Biochemist: The target is a thioesterase family protein from Synergistota. Its sequence is: MYHEIAISLRVRYSETDQMGIVYYANYLTWFEIGRTEYCRALGIPYTKWEEEGVLLPVVEASCRYLSPARYDDNLTVTTWVEEIKVSSMRFGYRIEREEDKKTLAEGTTRHAFVDKEGKLLRRKHPFYLWIQKLIEEK

The starting design is a 64-residue minibinder: SPEEDAEWNRRASEFGLQVALTLLGTNDEARARRELGENMVISRPGPRTVVVRVPFENFRRLLQ

Structure prediction before any mutation:
């Protein structure tokens, strides 16, 4: 992916079960951190989306769980945009352990573009064209 | 093994529940479990892979 944004985080004790293995649901939280920082790094943080009247609810999430993350692992969460459409977009994610560079999980989230009343936007919003050009330039 | 399969089922259910809680903007697990079963689709299209999807016709109802 041409426009990947990577962030680092360390697995917290509260994210693990009694066996020291990360609860599967925390991968969704890590995806959220990744896409939040993706938008921030591009200069279009979620607060700017809200100012333009665009909300981004998740309407699809996927996760391929390849290897467990454990307490105190250092992780790299890499995020990109796989696809943007007039009314939705899809992020891709990869989670790697920094110590051995092992890929632990891969995933996606699809987000509908809605207004504050929950109505689907059916026309190009201000960020659509900019992101579309970004992923087309690869 | 049956024990490995049971573990994967628990993990997939945990992921599905978290997606439902996030979409509904709630910490009400009983509501989230009902909506997950009624208005969302969980599929396991391959090994160690879980997908949770909201059919778009159900989207506005879930946000009410």

Where does it sit?

Structural biologist: Its second strand pairs with the target strand running from Val59 to Tyr65, and its first helix lies against target Tyr24, Ala25 and Leu28. All structures and binding outcomes here are computed, not measured.

Biochemist: Each trial mutates the best design so far, the template. Is the variant with arginine 11 to isoleucine and arginine 48 to aspartate a stronger binder than the start?

Structural biologist: Yes, it is predicted to be stronger, and becomes the template. Ile11, in the first helix, still touches target Tyr24 and Tyr65. Loop residue 48 keeps its backbone hydrogen bond with target Tyr65 and, now negative, forms a salt bridge with target Arg64. That pairing may help, but neither mutation is isolated.

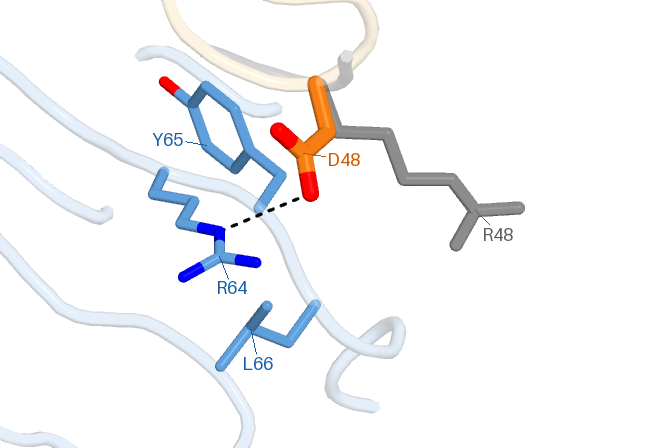
Arginine 48 to aspartate, with the old side chain gray, the new one orange, and target Arg64, Tyr65 and Leu66 blue. Each close-up shows one of several predicted models, with close polar atoms joined by dashes; the text goes by what most predictions agree on, which may be fewer bonds.

Biochemist: Does leucine 23 to valine with valine 50 to tryptophan improve binding over the template?

Structural biologist: No, predicted binding declines, and the binder cannot be placed reliably. In the template, first-helix Leu23 grazes target Pro57 and Val58, while Val50 pairs with the backbone of target Cys63. A bulky tryptophan might disturb that strand pairing.

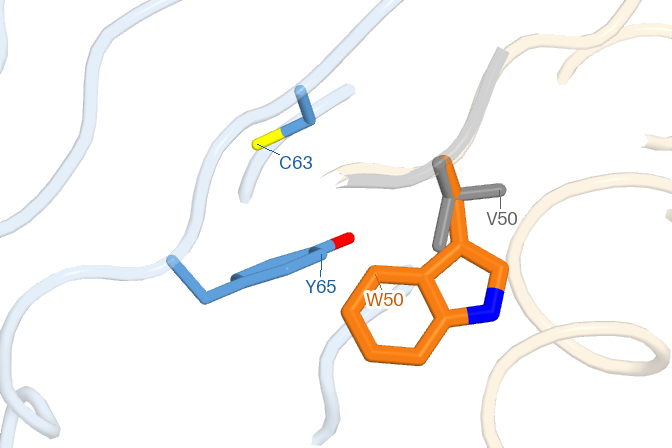
Valine 50 to tryptophan, beside target Cys63 and Tyr65.

Biochemist: True or false: glutamate 7 to arginine would outperform the template.

Structural biologist: True, it is expected to, and it carries forward. Glu7, in the first helix, has no consistent target contact, and arginine only brushes target Tyr24. So light a touch hardly explains the gain.

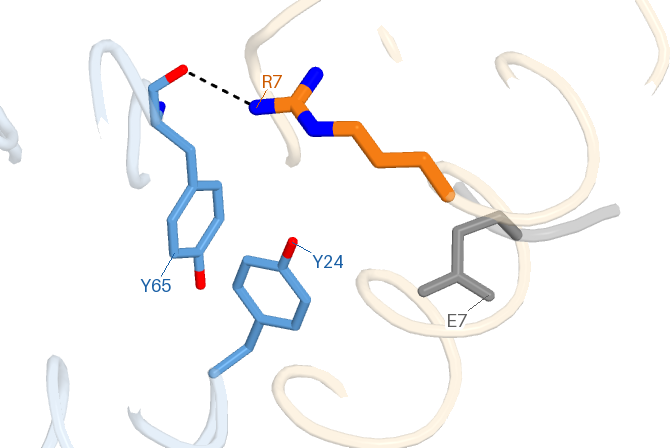
Glutamate 7 to arginine, near target Tyr24 and Tyr65.

Biochemist: Tell me whether phenylalanine 59 to leucine affects binding.

Structural biologist: It seems to: modelled binding improves, so leucine stays. From the third helix, phenylalanine contacts target Val59, Ala112 and Val114. Leucine keeps only the first, while binder Arg60 now meets target Gly118. Perhaps a smaller hydrophobic side chain lets this helix settle better.

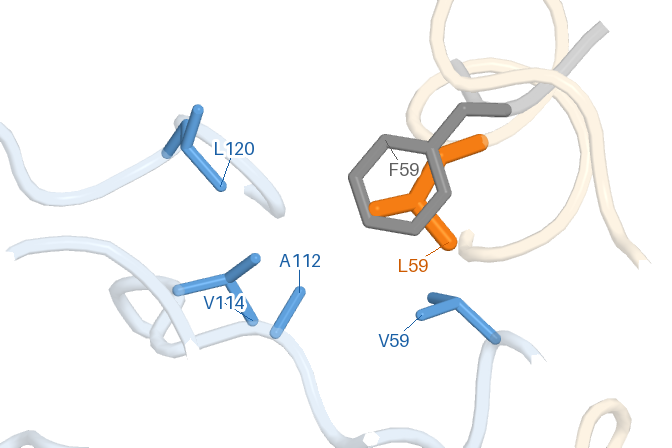
Phenylalanine 59 to leucine, among target Val59, Ala112, Val114 and Leu120.

Biochemist: How does glutamine 18 to histidine with phenylalanine 56 to leucine look for binding?

Structural biologist: Promising: predicted binding improves, and both enter the template. In the first helix, Gln18 touches target Ala25 and Leu28, histidine only Leu28. In the third, Phe56 has no stable contact, whereas leucine skims target Val59. Binder Val19 also loses target Leu28, so the contacts offer no clear reason.

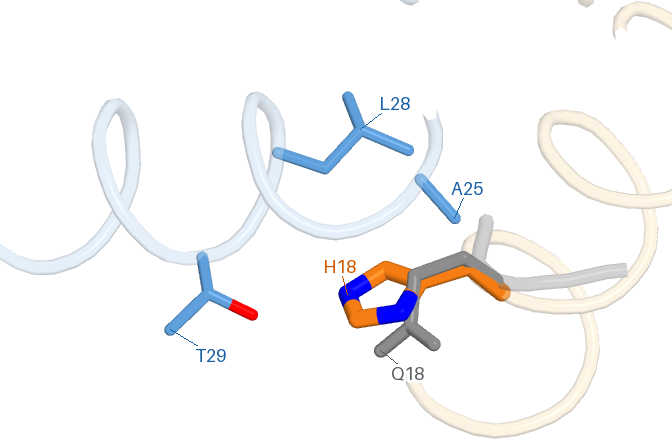
Glutamine 18 to histidine, facing target Ala25, Leu28 and Thr29.

Biochemist: Is the isoleucine 11 to arginine variant a stronger binder than the template?

Structural biologist: No, it is predicted to be far weaker. Isoleucine rests on target Tyr24, and arginine reaches Tyr65 too. However, binder Arg7 loses a hydrogen bond to target Tyr24, and binder Trp8 leaves target Tyr65. In this template, the long, charged side chain may unsettle its neighbours.

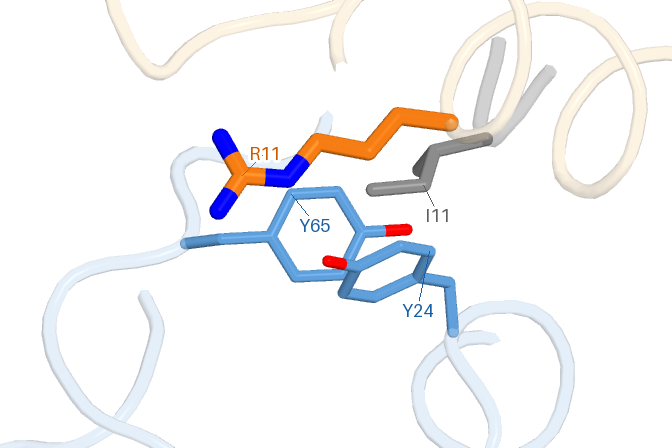
Isoleucine 11 to arginine, beside target Tyr24 and Tyr65.

Biochemist: Compared with the template, does leucine 59 to tryptophan improve binding?

Structural biologist: No, computed binding declines sharply. Leucine touches target Val59, and tryptophan adds target Ser88, Arg110, Ala112 and Leu120. More contact need not mean better fit: like phenylalanine, tryptophan may be too bulky here.

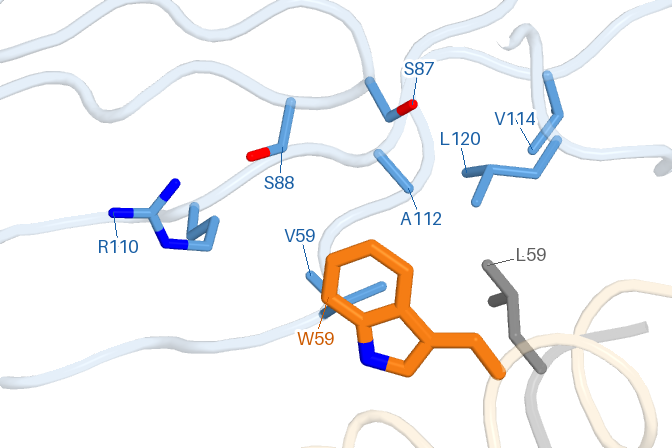
Leucine 59 to tryptophan, among target Val59, Ser88, Arg110, Ala112 and Leu120.

Biochemist: True or false: arginine 53 to valine with valine 54 to methionine would outperform the template.

Structural biologist: False, it is predicted to underperform badly, with no dependable placement. In the template's pairing strand, Arg53 lies against target Glu60, while Val54 touches target Val59 and bonds to its backbone. Losing a complementary charge could hurt, as could fitting in the longer methionine.

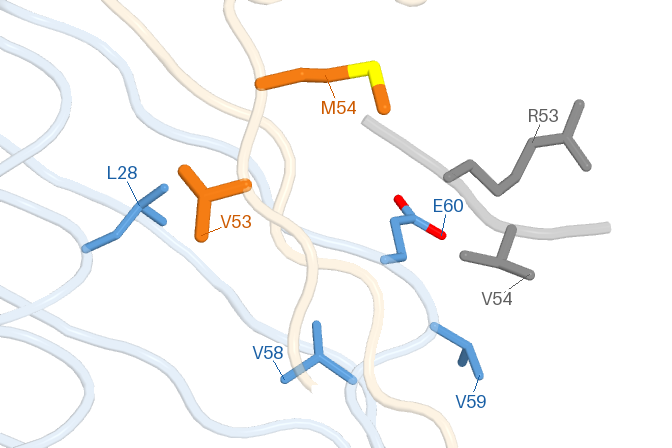
Arginine 53 to valine and valine 54 to methionine, overlaid on the template's pose, with target Leu28, Val58, Val59 and Glu60.

Biochemist: Tell me whether valine 52 to glutamate affects binding.

Structural biologist: It seems to: predicted binding weakens greatly, and the bound position becomes uncertain. Binder Val52 pairs with the backbone of target Ala61. Glutamate favors strands less than valine does and may bury a charge at this seam.

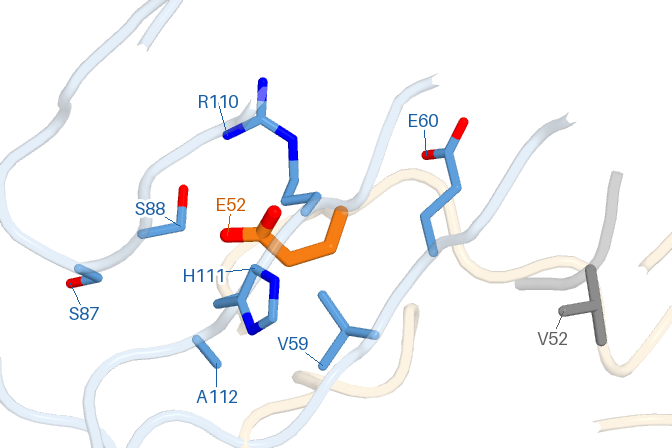
Valine 52 to glutamate, overlaid on the template's pose, near target Val59, Glu60, Ser88 and Arg110.

Biochemist: How do isoleucine 11 to arginine, histidine 18 to glutamine and asparagine 27 to threonine look together?

Structural biologist: Promising: modelled binding improves, and all three carry forward. Arg11 again adds target Tyr65, Gln18 regains target Ala25, and loop residue 27 has no lasting contact either way. Binder Glu14 now hydrogen-bonds to the backbone of target Tyr24, and binder Val19 returns to target Leu28. Binder Arg7 and Trp8 suffer the same losses as before, and Asp48 loses its salt bridge. Since Arg11 alone fares so poorly, its companions apparently compensate or change how it fits.

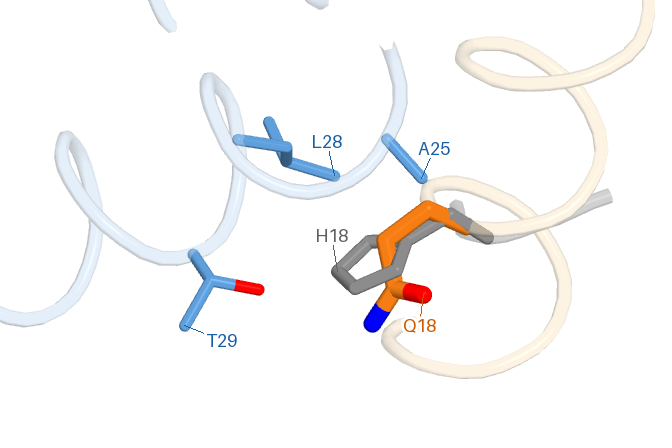
Histidine 18 to glutamine, facing target Ala25, Leu28 and Thr29.

Biochemist: Is the variant with glutamate 14 to alanine and valine 54 to alanine a stronger binder than the template?

Structural biologist: No, far weaker in the prediction, which finds no convincing arrangement. The alanines remove the carboxylate that bonds to target Tyr24 and trim the hydrophobic side chain against target Val59. Either loss could matter.

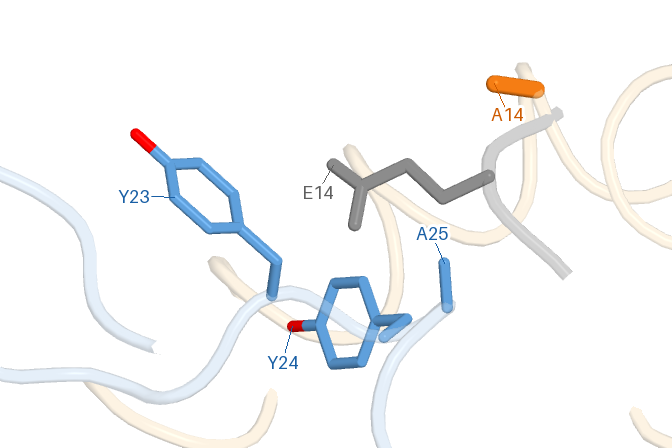
Glutamate 14 to alanine, overlaid on the template's pose, with target Tyr23, Tyr24 and Ala25.

Biochemist: Does valine 19 to phenylalanine improve binding over the template?

Structural biologist: No, predicted binding is on a par, so valine stays. This first-helix position trades target Leu28 for the target stretch from Val58 to Ala61, while binder Val54 loses its packing against target Val59. The gains and losses may cancel.

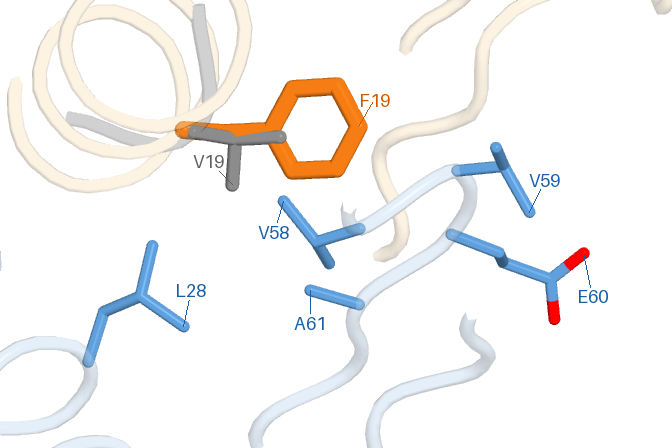
Valine 19 to phenylalanine, with target Leu28 and Val58 through Ala61.

Biochemist: True or false: glutamine 18 to threonine with leucine 59 to valine would outperform the template.

Structural biologist: False, it is expected to fall far short. Binder residue 18 keeps target Leu28 but loses Ala25, and binder residue 59 keeps target Pro57 but loses target Val59. Both shorter side chains may lack reach, though this trial cannot separate their effects.

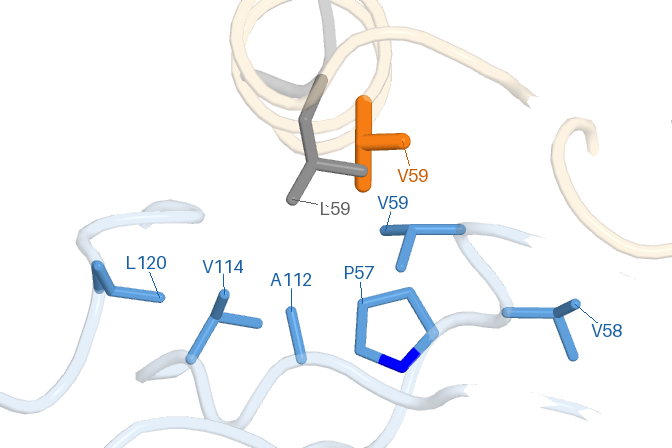
Leucine 59 to valine, near target Pro57, Val59, Ala112 and Val114.

Biochemist: Tell me whether glutamate 14 to alanine with leucine 59 to isoleucine affects binding.

Structural biologist: It seems to: computed binding weakens greatly. Ala14 gives up the hydrogen bond and packing with target Tyr24 and scarcely reaches target Ala25. Isoleucine, like leucine, contacts target Pro57 and Val59, which casts suspicion on the alanine. Still, binder Val54 and Leu63 lose packing on that same patch, so isoleucine may contribute.

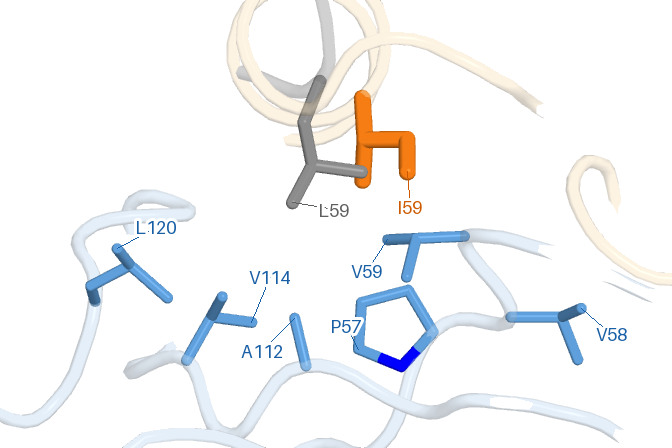
Leucine 59 to isoleucine, near target Pro57, Val59, Ala112 and Val114.

Biochemist: How does phenylalanine 15 to isoleucine look for binding?

Structural biologist: Poor; predicted binding deteriorates. From the first helix, the ring spans target Leu28, Ala61, Ser62 and Cys63. Isoleucine touches only target Leu28 and Tyr65. The ring probably bridges the target's helix and strand better, a loss that extra contacts from binder Glu14 do not appear to offset.

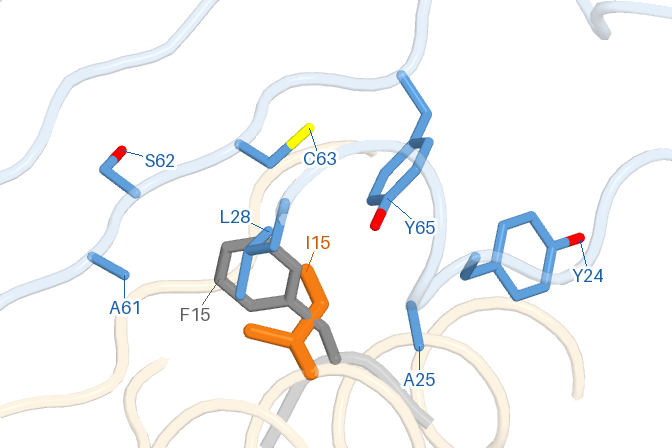
Phenylalanine 15 to isoleucine, among target Leu28, Ala61, Ser62, Cys63 and Tyr65.

Biochemist: Is the glutamate 14 to phenylalanine variant a stronger binder than the template?

Structural biologist: No, it is predicted to be far weaker. Phenylalanine rests on target Ala25 but loses glutamate's packing and hydrogen bond with target Tyr24. A carboxylate suits the exposed backbone amides at the start of a helix, which may explain both this result and those involving Ala14.

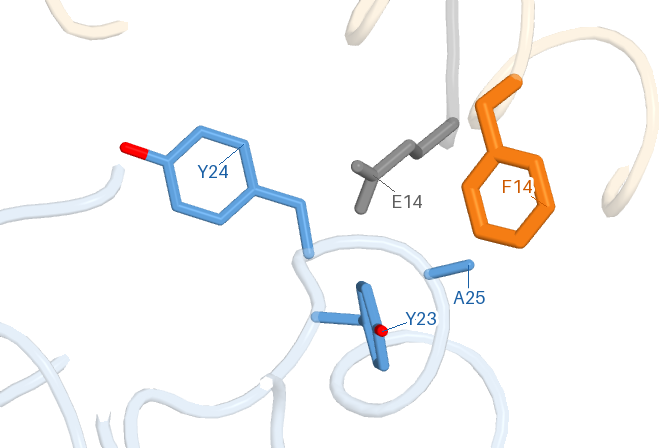
Glutamate 14 to phenylalanine, beside target Tyr23, Tyr24 and Ala25.

Biochemist: Which design ranks best overall?

Structural biologist: The template from the triple mutation, which is predicted to bind far better than the start, with a confidently modelled interface: SPEEDARWNRRASEFGLQVALTLLGTTDEARARRELGENMVISRPGPDTVVVRVPLENLRRLLQ

It differs from the start by Arg7, Thr27, Asp48, Leu56 and Leu59.

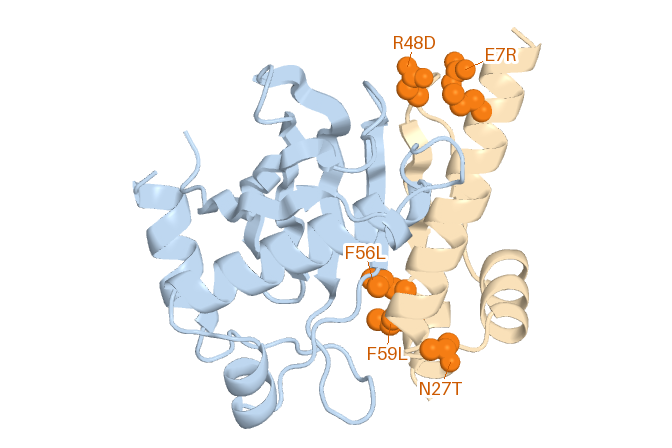
The final complex, with the target pale blue, the binder pale orange, and side chains that differ from the start as orange spheres.

Biochemist: So what does this target want from a binder?

Structural biologist: The predictions favor a strand whose backbone pairs binder Val50, Val52 and Val54 with target Cys63, Ala61 and Val59. Complementary charges seem to suit it, with binder Arg53 near target Glu60 and binder Asp48 near target Arg64, though neither is tested alone and the latter salt bridge does not persist.

On the binder's first helix, they favor glutamate at 14 for the backbone of target Tyr24, and phenylalanine at 15 between the target's helix and strand. Arg11 and Gln18 work in combination with Thr27, while position 19 accepts valine or phenylalanine. At binder position 59, they favor leucine, a medium-sized hydrophobic residue against target Pro57 and Val59.

They argue against aromatic bulk at binder position 59, glutamate at 52, and replacing Glu14 or Phe15. Changes along the pairing strand deserve particular caution, since every variant altering position 50, 52, 53 or 54 loses its reliable predicted placement.